Designing a nanobody against a gamma-glutamylcyclotransferase

An arginine on a target helix sits at the heart of this site, with framework and loop residues of the starting nanobody gathered around it. The target is a gamma-glutamylcyclotransferase from the fungal family Omphalotaceae, possibly just one domain of it. All structures and binding effects here are computed, and none has been measured.

Target sequence: MSTSVTSPTLYFGYGSNIWRNQMERRCPESKFIGVGLLKDWRWFLNERGVANIANSEGNEVYGFIYELNARDEATLDRFEGAPDIYQKVYDVPVKVTVRSGKGPIDEGEIVNTMVYVDHEKVKDGKIREEYIARLHFAMEDGIKEGIPKEYFDKYFSPFVPSQV

Starting nanobody: EVQLVESGGGTVQPGGSLRLSCEVSGTDFYLFLMGWDRQAPGKQRELVATISDTGGTNYADSVKGRFAISRDKDKNTVYLEMNNLKPEDTAVYYCDVEAYLRPSRGLFSSWGQGTQVTVSS

A model of the two together, with the target as the first chain:
């Protein structure tokens, strides 16, 4: 007897999927919920030259929370190369710091999210050239929606070159 | 690495039609998703249409019924047929891809230089 699974997934995106255009292209039925804050994790670029996060007491990660239906989640798994490249981590508590629009989730609420994490490639690395522009678009959208600019200055700037 | 070259832009009157093309070239790549974004001056870049490696399509609400995306898998070329063009369709149109370069490089995104579409009376 199979179990019916119809509940949407809350996804916390901390890398280039903060660029709303990219996320809409990949997951056309996704719903943008707002800005999330994940405490005691650290953002970095790994050996693959793309964003990763790892547990790190005293640090923090901002990102966007999206609601995914099953179809969009399956598509996103393909883009993330899950489970071979990124692995899915469930029940990751993220505080909603800015709520976009209306719905049952309140600003200030802590919600359980699904997050993609690379458990193998955990050392700092050099950004991939194609990723640079995408992270700049993501930072623009992040600031527009309420991620503090000082967060990007602290955690992104050491890895991400300025646009020329 | 891959290169994208957009073409087919131009100036047309309202109600006119254009066909955009994007040829993707390079070594050892596989296209998972191809599409078109557009950006008008002073506006954010917005999604127009996508087509997946399995043939599924998606369109922005503002272009549904007027635009049609297609691809030629043998030529790694994506097309955007734009019909019943309106002044609000005026923008630079960018071909975008999500591609895989050799197993060790993983998935990445890339886009072209853009082609101008102008709809003026």
């Amino acid at each position: 007897m199979s179990t019916s699974v119809t509940s949407p997934t809350l996804y916390f995106g901390y890398g280039s999927n903060i660029w709303r255009n990219q996320m809409e292209r990949r997951c056309p039925e996704s719903k943008f919920i707002g800005v999330g804050l994940l405490k005691d994790w650290r953002w970095f670029l790994n050996e693959r030259g793309v964003a990763n996060i790892a547990n790190s007491e005293g640090n923090e990660v901002y990102g966007f929370i999206y609601e995914l239906n099953a179809r969009d989640e399956a598509t996103l798994d393909r883009f993330e190369g899950a489970p071979d490249i990124y692995q899915k981590v469930y029940d990751v508590p993220v505080k909603v710091t800015v709520r976009s629009g209306k719905g049952p989730i309140d600003e200030g609420e802590i919600v359980n999210t699904m997050v993609y994490v690379d458990h193998e490639k955990v050392k700092d690395g050099k950004i991939r050239e194609e990723y640079i522009a995408r992270l700049h678009f993501a930072m623009e959208d992040g600031i527009k929606e309420g991620i503090p600019k000082e967060y990007f200055d602290k955690y992104f700037s050491p890895f991400v070159p300025s646009q020329v | 690495e891959v290169q994208l070259v957009e073409s087919g832009g131009g100036t047309v009157q309202p109600g006119g039609s254009l066909r955009l093309s994007c040829e993707v070239s390079g070594t050892d790549f596989y296209l998972f998703l191809m599409g078109w974004d557009r950006q008008a001056p002073g506006k954010q870049r917005e999604l127009v249409a996508t087509i997946s490696d399995t043939g599924g399509t998606n369109y922005a609400d503002s272009v549904k019924g007027r635009f049609a995306i297609s691809r030629d898998k043998d030529k790694n070329t994506v097309y955007l047929e734009m019909n019943n063009l309106k002044p609000e369709d005026t923008a630079v149109y960018y071909c975008d891809v999500e591609a895989y370069l050799r197993p060790s490089r993983g998935l990445f995104s890339s886009w072209g230089q853009g082609t101008q579409v102008t709809v003026s009376s």

Numbering runs sequentially along each chain and follows no antibody scheme. The central arginine is the target's R25, met by the binder's L33, L47, T50 and E98. Helices also supply the target's R26, R78, F79, E130 and R134, while its W19, I85 and R128 lie in loops. Every change is made in the binder and judged against the current lead, which at first is the starting nanobody.

1. Q: Should I expect L107P to boost binding? The binder's L107, in CDR3, rests against the target's F79 and makes a backbone hydrogen bond to its R128. A: No, expect a steep decline, so the starting design stays. The variant cannot be placed reliably on the target. Proline restricts the backbone and has no amide hydrogen to donate, so it may disturb the shape of this stretch of loop.

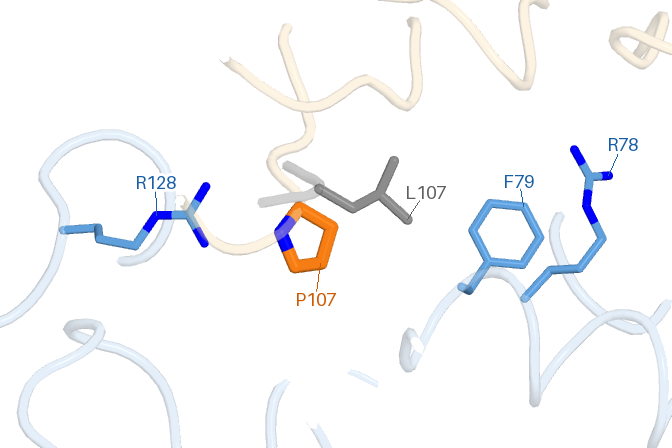
L107P, laid onto the earlier design's pose, near target R78, F79 and R128, with the old side chain gray, the new one orange and target residues blue. The close-ups each come from a single predicted structure, whose polar contacts are dashed; the text counts only contacts that most of the models share.

2. Q: What happens to predicted binding if we go with S109E? S109, in CDR3, hydrogen-bonds to the target's R26 and touches its R134. A: It gets weaker, and the change is dropped. The model finds no dependable binding arrangement. An acid might seem a natural partner for arginines, but the target's E130 is also nearby, and a charge may be costly to bury here.

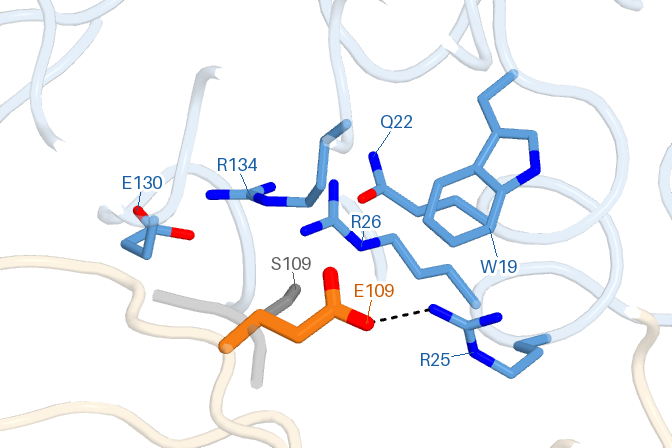
S109E with target W19, R25, R26, E130 and R134.

3. Q: Should T50I go into the affinity-maturation round? T50, in CDR2, lies against the target's R25. A: No, it is predicted to undermine binding. The variant's position on the target is uncertain, so contacts cannot explain the loss. Isoleucine is larger than threonine and lacks its hydroxyl, and either difference could matter beside an arginine.

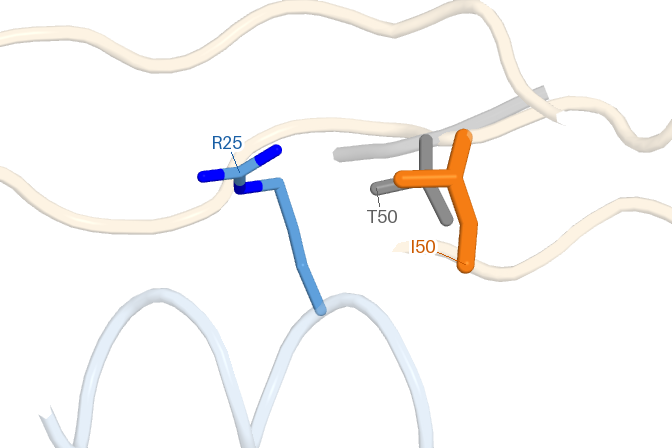
T50I beside target R25.

4. Q: Do D53E and S109Y together compromise predicted binding relative to the current lead? D53, in CDR2, forms a salt bridge with the target's R78, and S109 meets its R26 and R134. A: No, they bring a large improvement, and both are carried forward. E53 keeps the salt bridge. Y109 gives up the bond to R26 but lies against the target's W19, R25 and R134, while the binder's W111 loses touch with R134. An aromatic ring suits tryptophan and the flat faces of arginines, which may explain the gain, although the longer acid could also contribute.

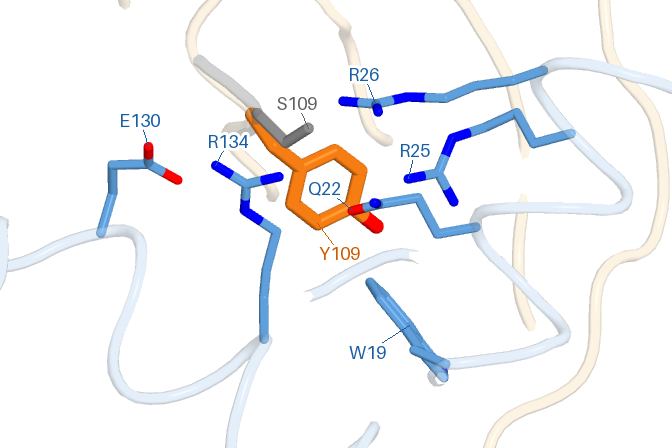
S109Y among target W19, R25, R26, E130 and R134.

5. Q: Should I expect Y109D to boost binding? The lead's Y109 spans the target's W19, R25 and R134. A: No, expect a sharp decline, and tyrosine stays. No trustworthy pose emerges. Aspartate removes the ring and puts a charge near the target's E130. Both acids have now fared poorly at 109, suggesting that this spot rewards broad surface contact more than charge pairing.

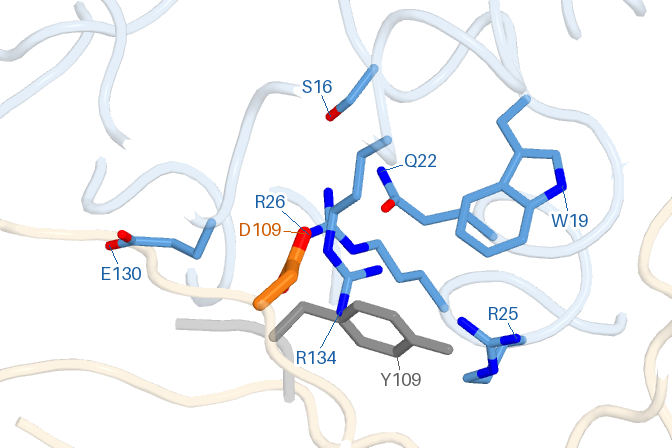
Y109D with target W19, R25, R26, E130 and R134.

6. Q: What happens to predicted binding if we go with N58V and F108Q? N58, in CDR2, only grazes the target's P28, while F108, in CDR3, leans on its R128 and E130. A: It gets much weaker, and neither change is kept. The model cannot settle on a complex. Losing the phenyl ring's contact with those long side chains is a plausible cause, but the effect of N58V cannot be separated from it.

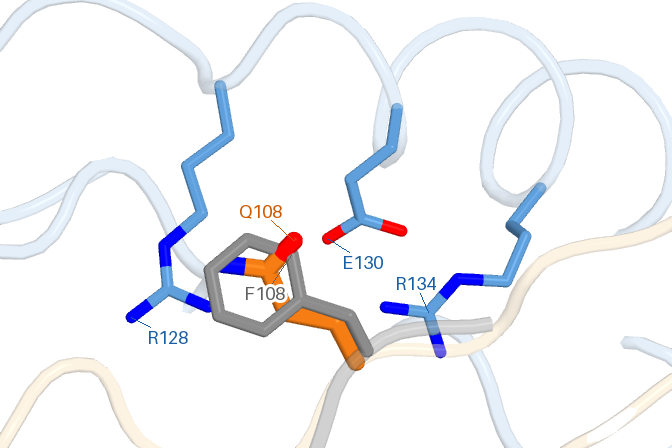
F108Q near target R128, E130 and R134.

7. Q: Should F32M and D96V go into the affinity-maturation round? F32, in CDR1, touches the target's F79 in the current lead, and D96, at the base of CDR3, just brushes its R25. A: Not as a pair, since they are predicted to undermine binding severely. M32 reaches the target's R78 and F79, but V96 has no lasting contact. The nanobody also shifts, and its L47 loses contact with the target's E24. Removing an acid near R25 might unsettle the fit, though this variant alone cannot assign the blame.

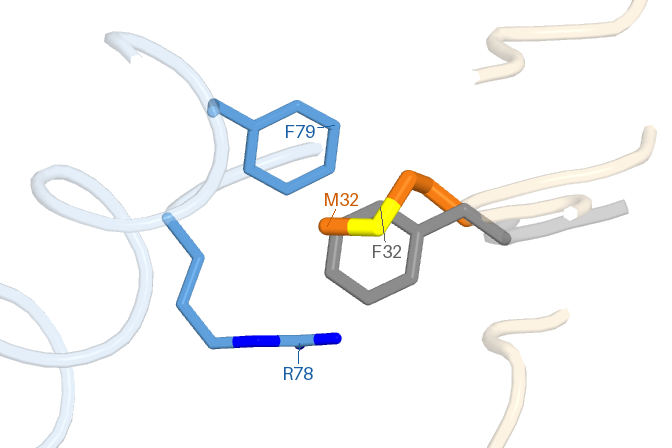
F32M beside target R78 and F79.

8. Q: Do Y100L and Y109T compromise predicted binding relative to the current lead? Both sit in CDR3, where Y100 has no consistent target partner and Y109 covers the target's W19, R25 and R134. A: Yes, badly, so the lead stands. The variant has no reliable placement. Threonine is probably too small to cover what tyrosine does at 109, although Y100 could also matter, perhaps by shaping the loop.

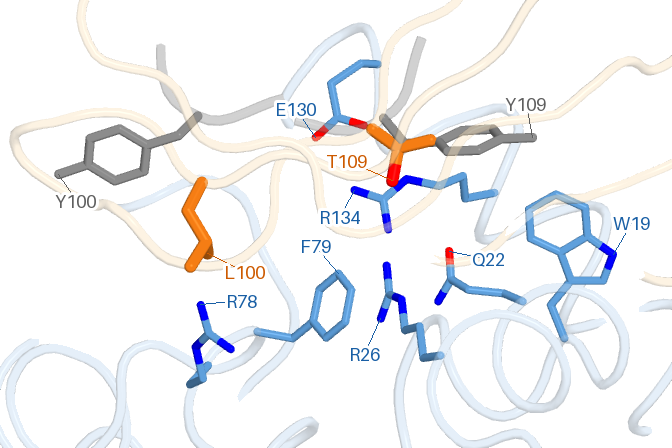
Y109T and Y100L with target W19, R26, R78, F79 and R134.

9. Q: Should I expect T50W and E98I to boost binding? T50 touches the target's R25, and E98, in CDR3, forms salt bridges with its R25 and R26 while resting against its F79. A: No, expect a large decline, and both are discarded. How this variant would sit is unresolved. Isoleucine cannot balance the arginines' charge, and tryptophan may crowd R25, so either change could account for the drop.

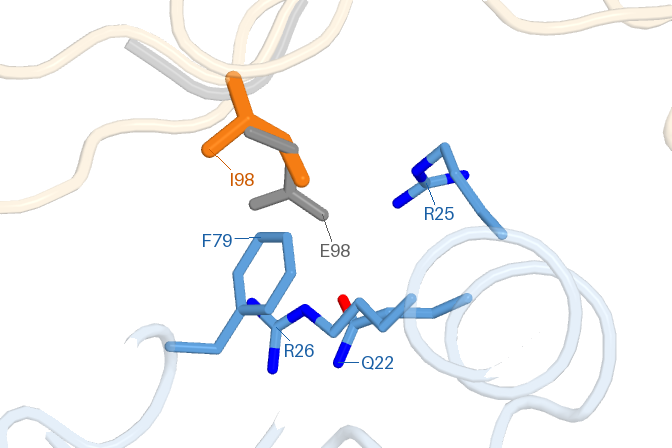
E98I, laid onto the earlier design's pose, near target Q22, R25, R26 and F79.

10. Q: What happens to predicted binding if we go with F108S and Y109D? F108 contacts the target's R128 and E130, and Y109 its W19, R25 and R134. A: It gets far weaker, leaving the lead unchanged. No convincing complex forms in the model once these adjacent rings are gone. Y109D causes a large predicted loss by itself, so this result says little about serine at 108.

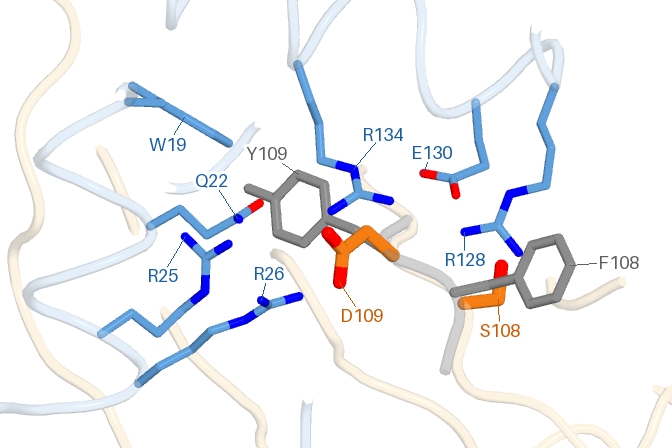
Y109D and F108S, laid onto the earlier design's pose, with target W19, R25, R128, E130 and R134.

11. Q: Should F32M and R105T go into the affinity-maturation round? F32 sits against the target's F79, while R105, in CDR3, holds no stable contact. A: Yes, the pair is predicted to boost binding and becomes the current lead. M32 touches the target's R78 and F79, T105 makes a backbone hydrogen bond to its R128, and the binder's Y100 gains a hydrogen bond to the backbone of R78. Flexible methionine may fit well, and removing a positive charge may help on this arginine-rich surface, but neither effect is isolated. Since F32M is tolerated here, D96V looks the likelier source of trouble in variant 7.

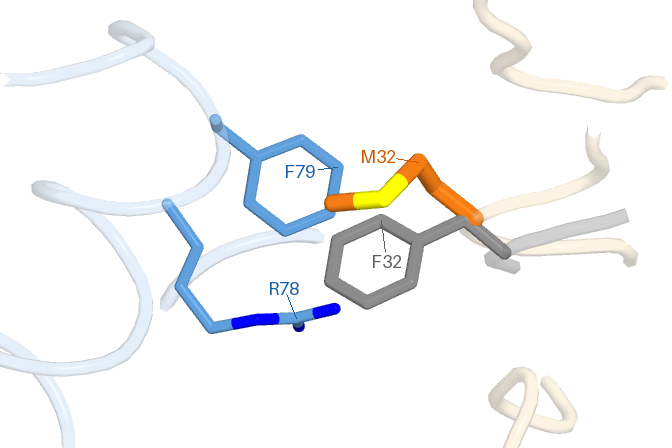
F32M next to target R78 and F79.

12. Q: Do Y100V and Y109I compromise predicted binding relative to the current lead? Y100 now bonds to the backbone of the target's R78, while Y109 touches its W19 and R134 and makes a backbone hydrogen bond to its E130. A: Yes, severely, and both tyrosines stay. The model gives no credible pose. Branched aliphatic side chains offer neither a flat ring nor a hydroxyl, so hydrophobicity alone seems insufficient at one or both positions.

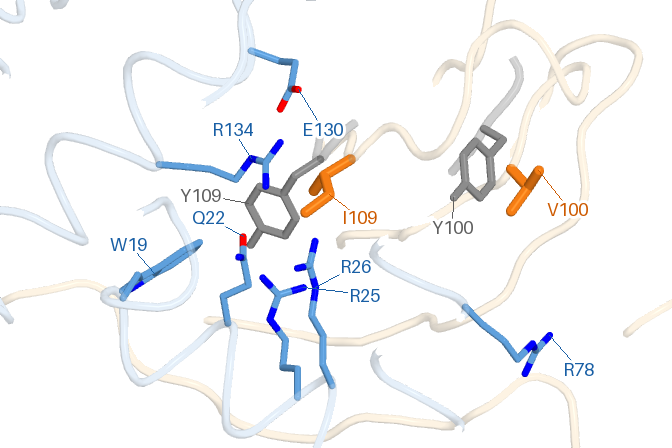
Y109I and Y100V with target W19, R25, R78, E130 and R134.

13. Q: Should I expect L107V to boost binding? L107 still rests against the target's F79, with a backbone hydrogen bond to its R128. A: Yes, a boost is likely, and valine joins the lead. V107 preserves both interactions, and the binder's F108 picks up contact with R128. Valine remains hydrophobic enough for F79 and, unlike proline, keeps an ordinary backbone. Its smaller size may let the loop settle closer.

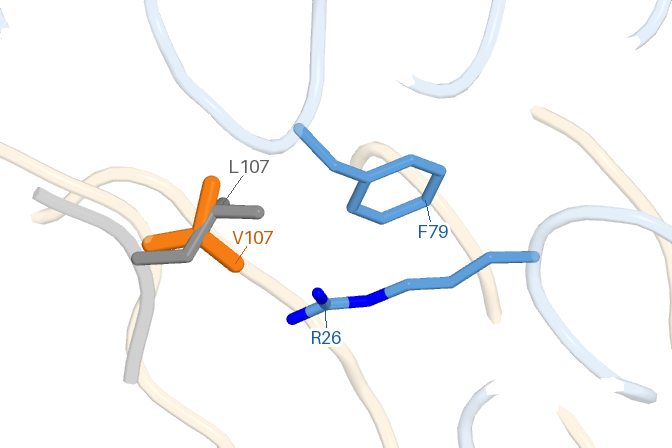
L107V near target R26 and F79.

14. Q: What happens to predicted binding if we go with T50Q and Y100R? T50 touches the target's R25, and Y100 has no persistent partner in this lead. A: It gets weaker, so neither is adopted. Q50 still meets R25, R100 hydrogen-bonds to the backbone of the target's R78, and the binder's T105 gains contact with the target's I85. These contacts do not explain the decline. Extra bulk at 50, or a positive charge near the target's arginines, may outweigh them.

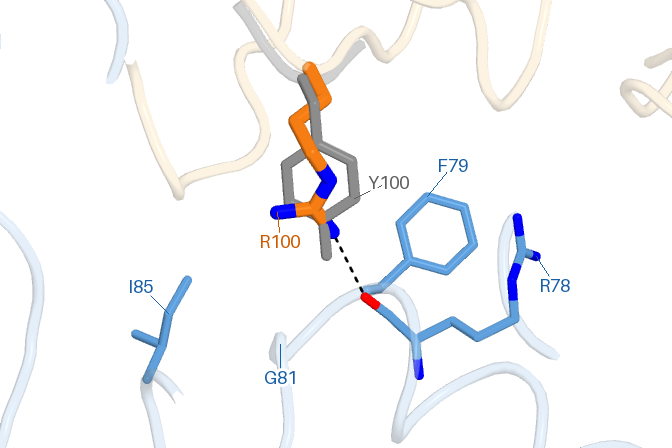
Y100R with target R78, F79, G81 and I85.

15. Q: Should G106L go into the affinity-maturation round? G106, in CDR3, makes only glancing contact with the target's I85. A: Yes, it is predicted to boost binding and is carried forward. L106 nestles against the target's V50, on a strand, and its I85 and R128. Leucine probably fills a hydrophobic patch that glycine leaves open. The gain comes even though the binder's V107 loses its backbone bond to R128 and F108 loses its contact there, so neither appears essential.

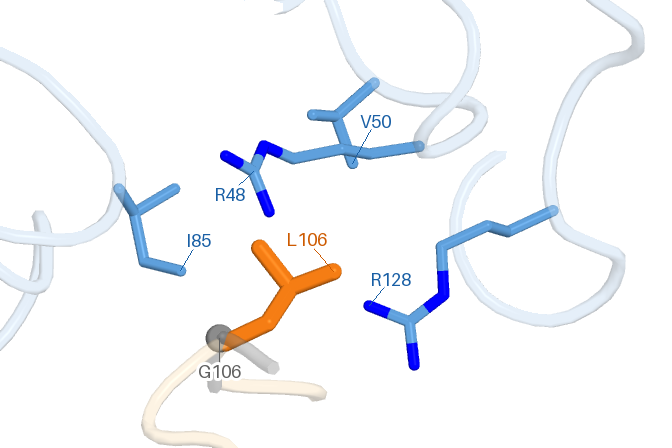
G106L among target R48, V50, I85 and R128.

16. Q: Does F108D compromise predicted binding relative to the current lead? F108 now leans on the target's E130. A: Yes, it does, and phenylalanine stays. D108 forms a salt bridge with the target's R128 but remains against E130, bringing like charges together. That repulsion and the loss of the ring probably cost more than the new bridge provides.

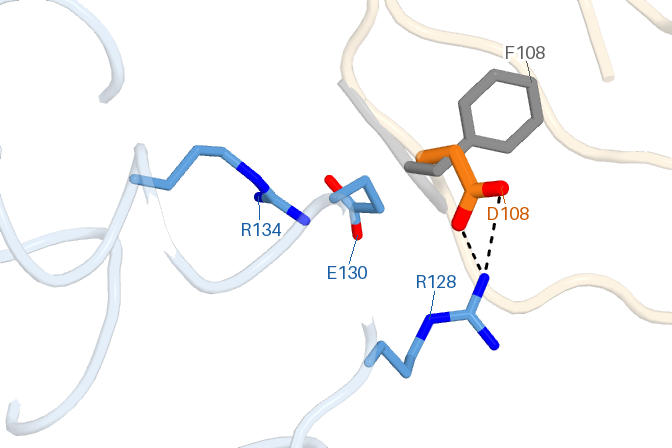
F108D with target R128, E130 and R134.

17. Q: Should I expect E53W to boost binding? E53, in CDR2, holds a salt bridge with the target's R78. A: No, expect a decline, so glutamate is retained. W53 lies against R78, but the charge pairing is gone. This arginine seems to prefer an acid to an aromatic partner.

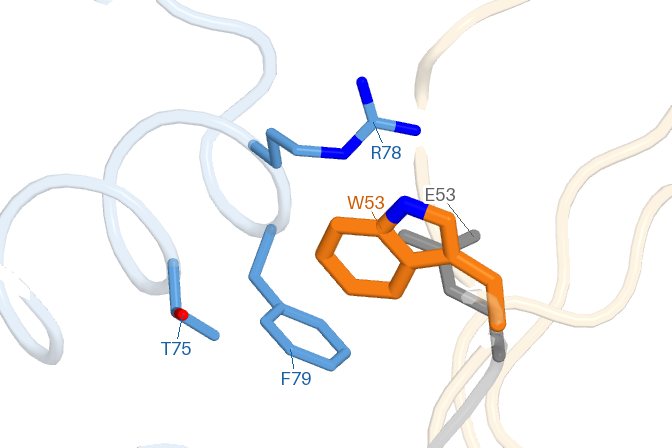
E53W beside target T75, R78 and F79.

The best design overall is variant 15, which carries F32M, D53E, R105T, G106L, L107V and S109Y. It is predicted to bind far better than the starting nanobody, and its interface is modelled with confidence.

Final nanobody: EVQLVESGGGTVQPGGSLRLSCEVSGTDFYLMLMGWDRQAPGKQRELVATISETGGTNYADSVKGRFAISRDKDKNTVYLEMNNLKPEDTAVYYCDVEAYLRPSTLVFYSWGQGTQVTVSS

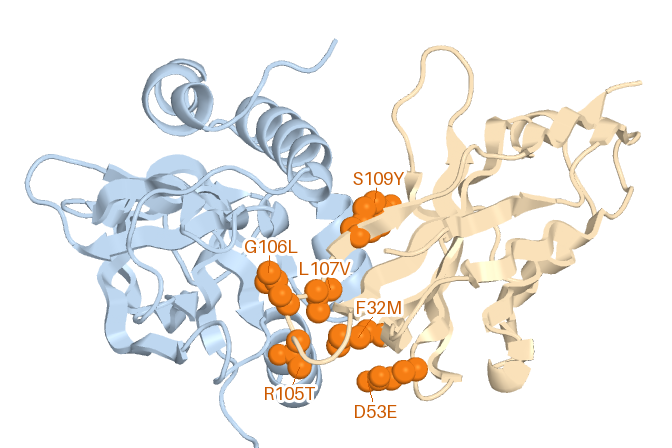
The final complex, with the target pale blue, the binder pale orange and side chains that differ from the start shown as orange spheres.

The predictions favor a binder that gives the target's arginines different kinds of partner. Acids belong at binder position 53, facing the target's R78, and at 98, facing its R25 and R26, though 98 is only changed alongside another position. At 109 they favor tyrosine, spread across the target's W19, R25 and R134. At 108 they favor phenylalanine against the target's E130.

Aliphatic side chains suit the rest of the core: leucine at 106 for the target's V50, I85 and R128, valine at 107 for its F79, and M32 and L33 around that same ring. Small, polar T50 remains the preferred neighbour for the target's R25, and D96, Y100 and T105 are worth keeping on less direct evidence. In the framework, the binder's D37 hydrogen-bonds to the target's N21, L47 meets its E24 and R25, and W111 touches its A133.

The predictions argue against acids at 108 or 109, proline at 107, larger residues at 50, and trading the acid at 53 for a ring. On this surface, a nearby arginine is not reason enough to add an acid, because the target's own E130 and the packing being given up also count.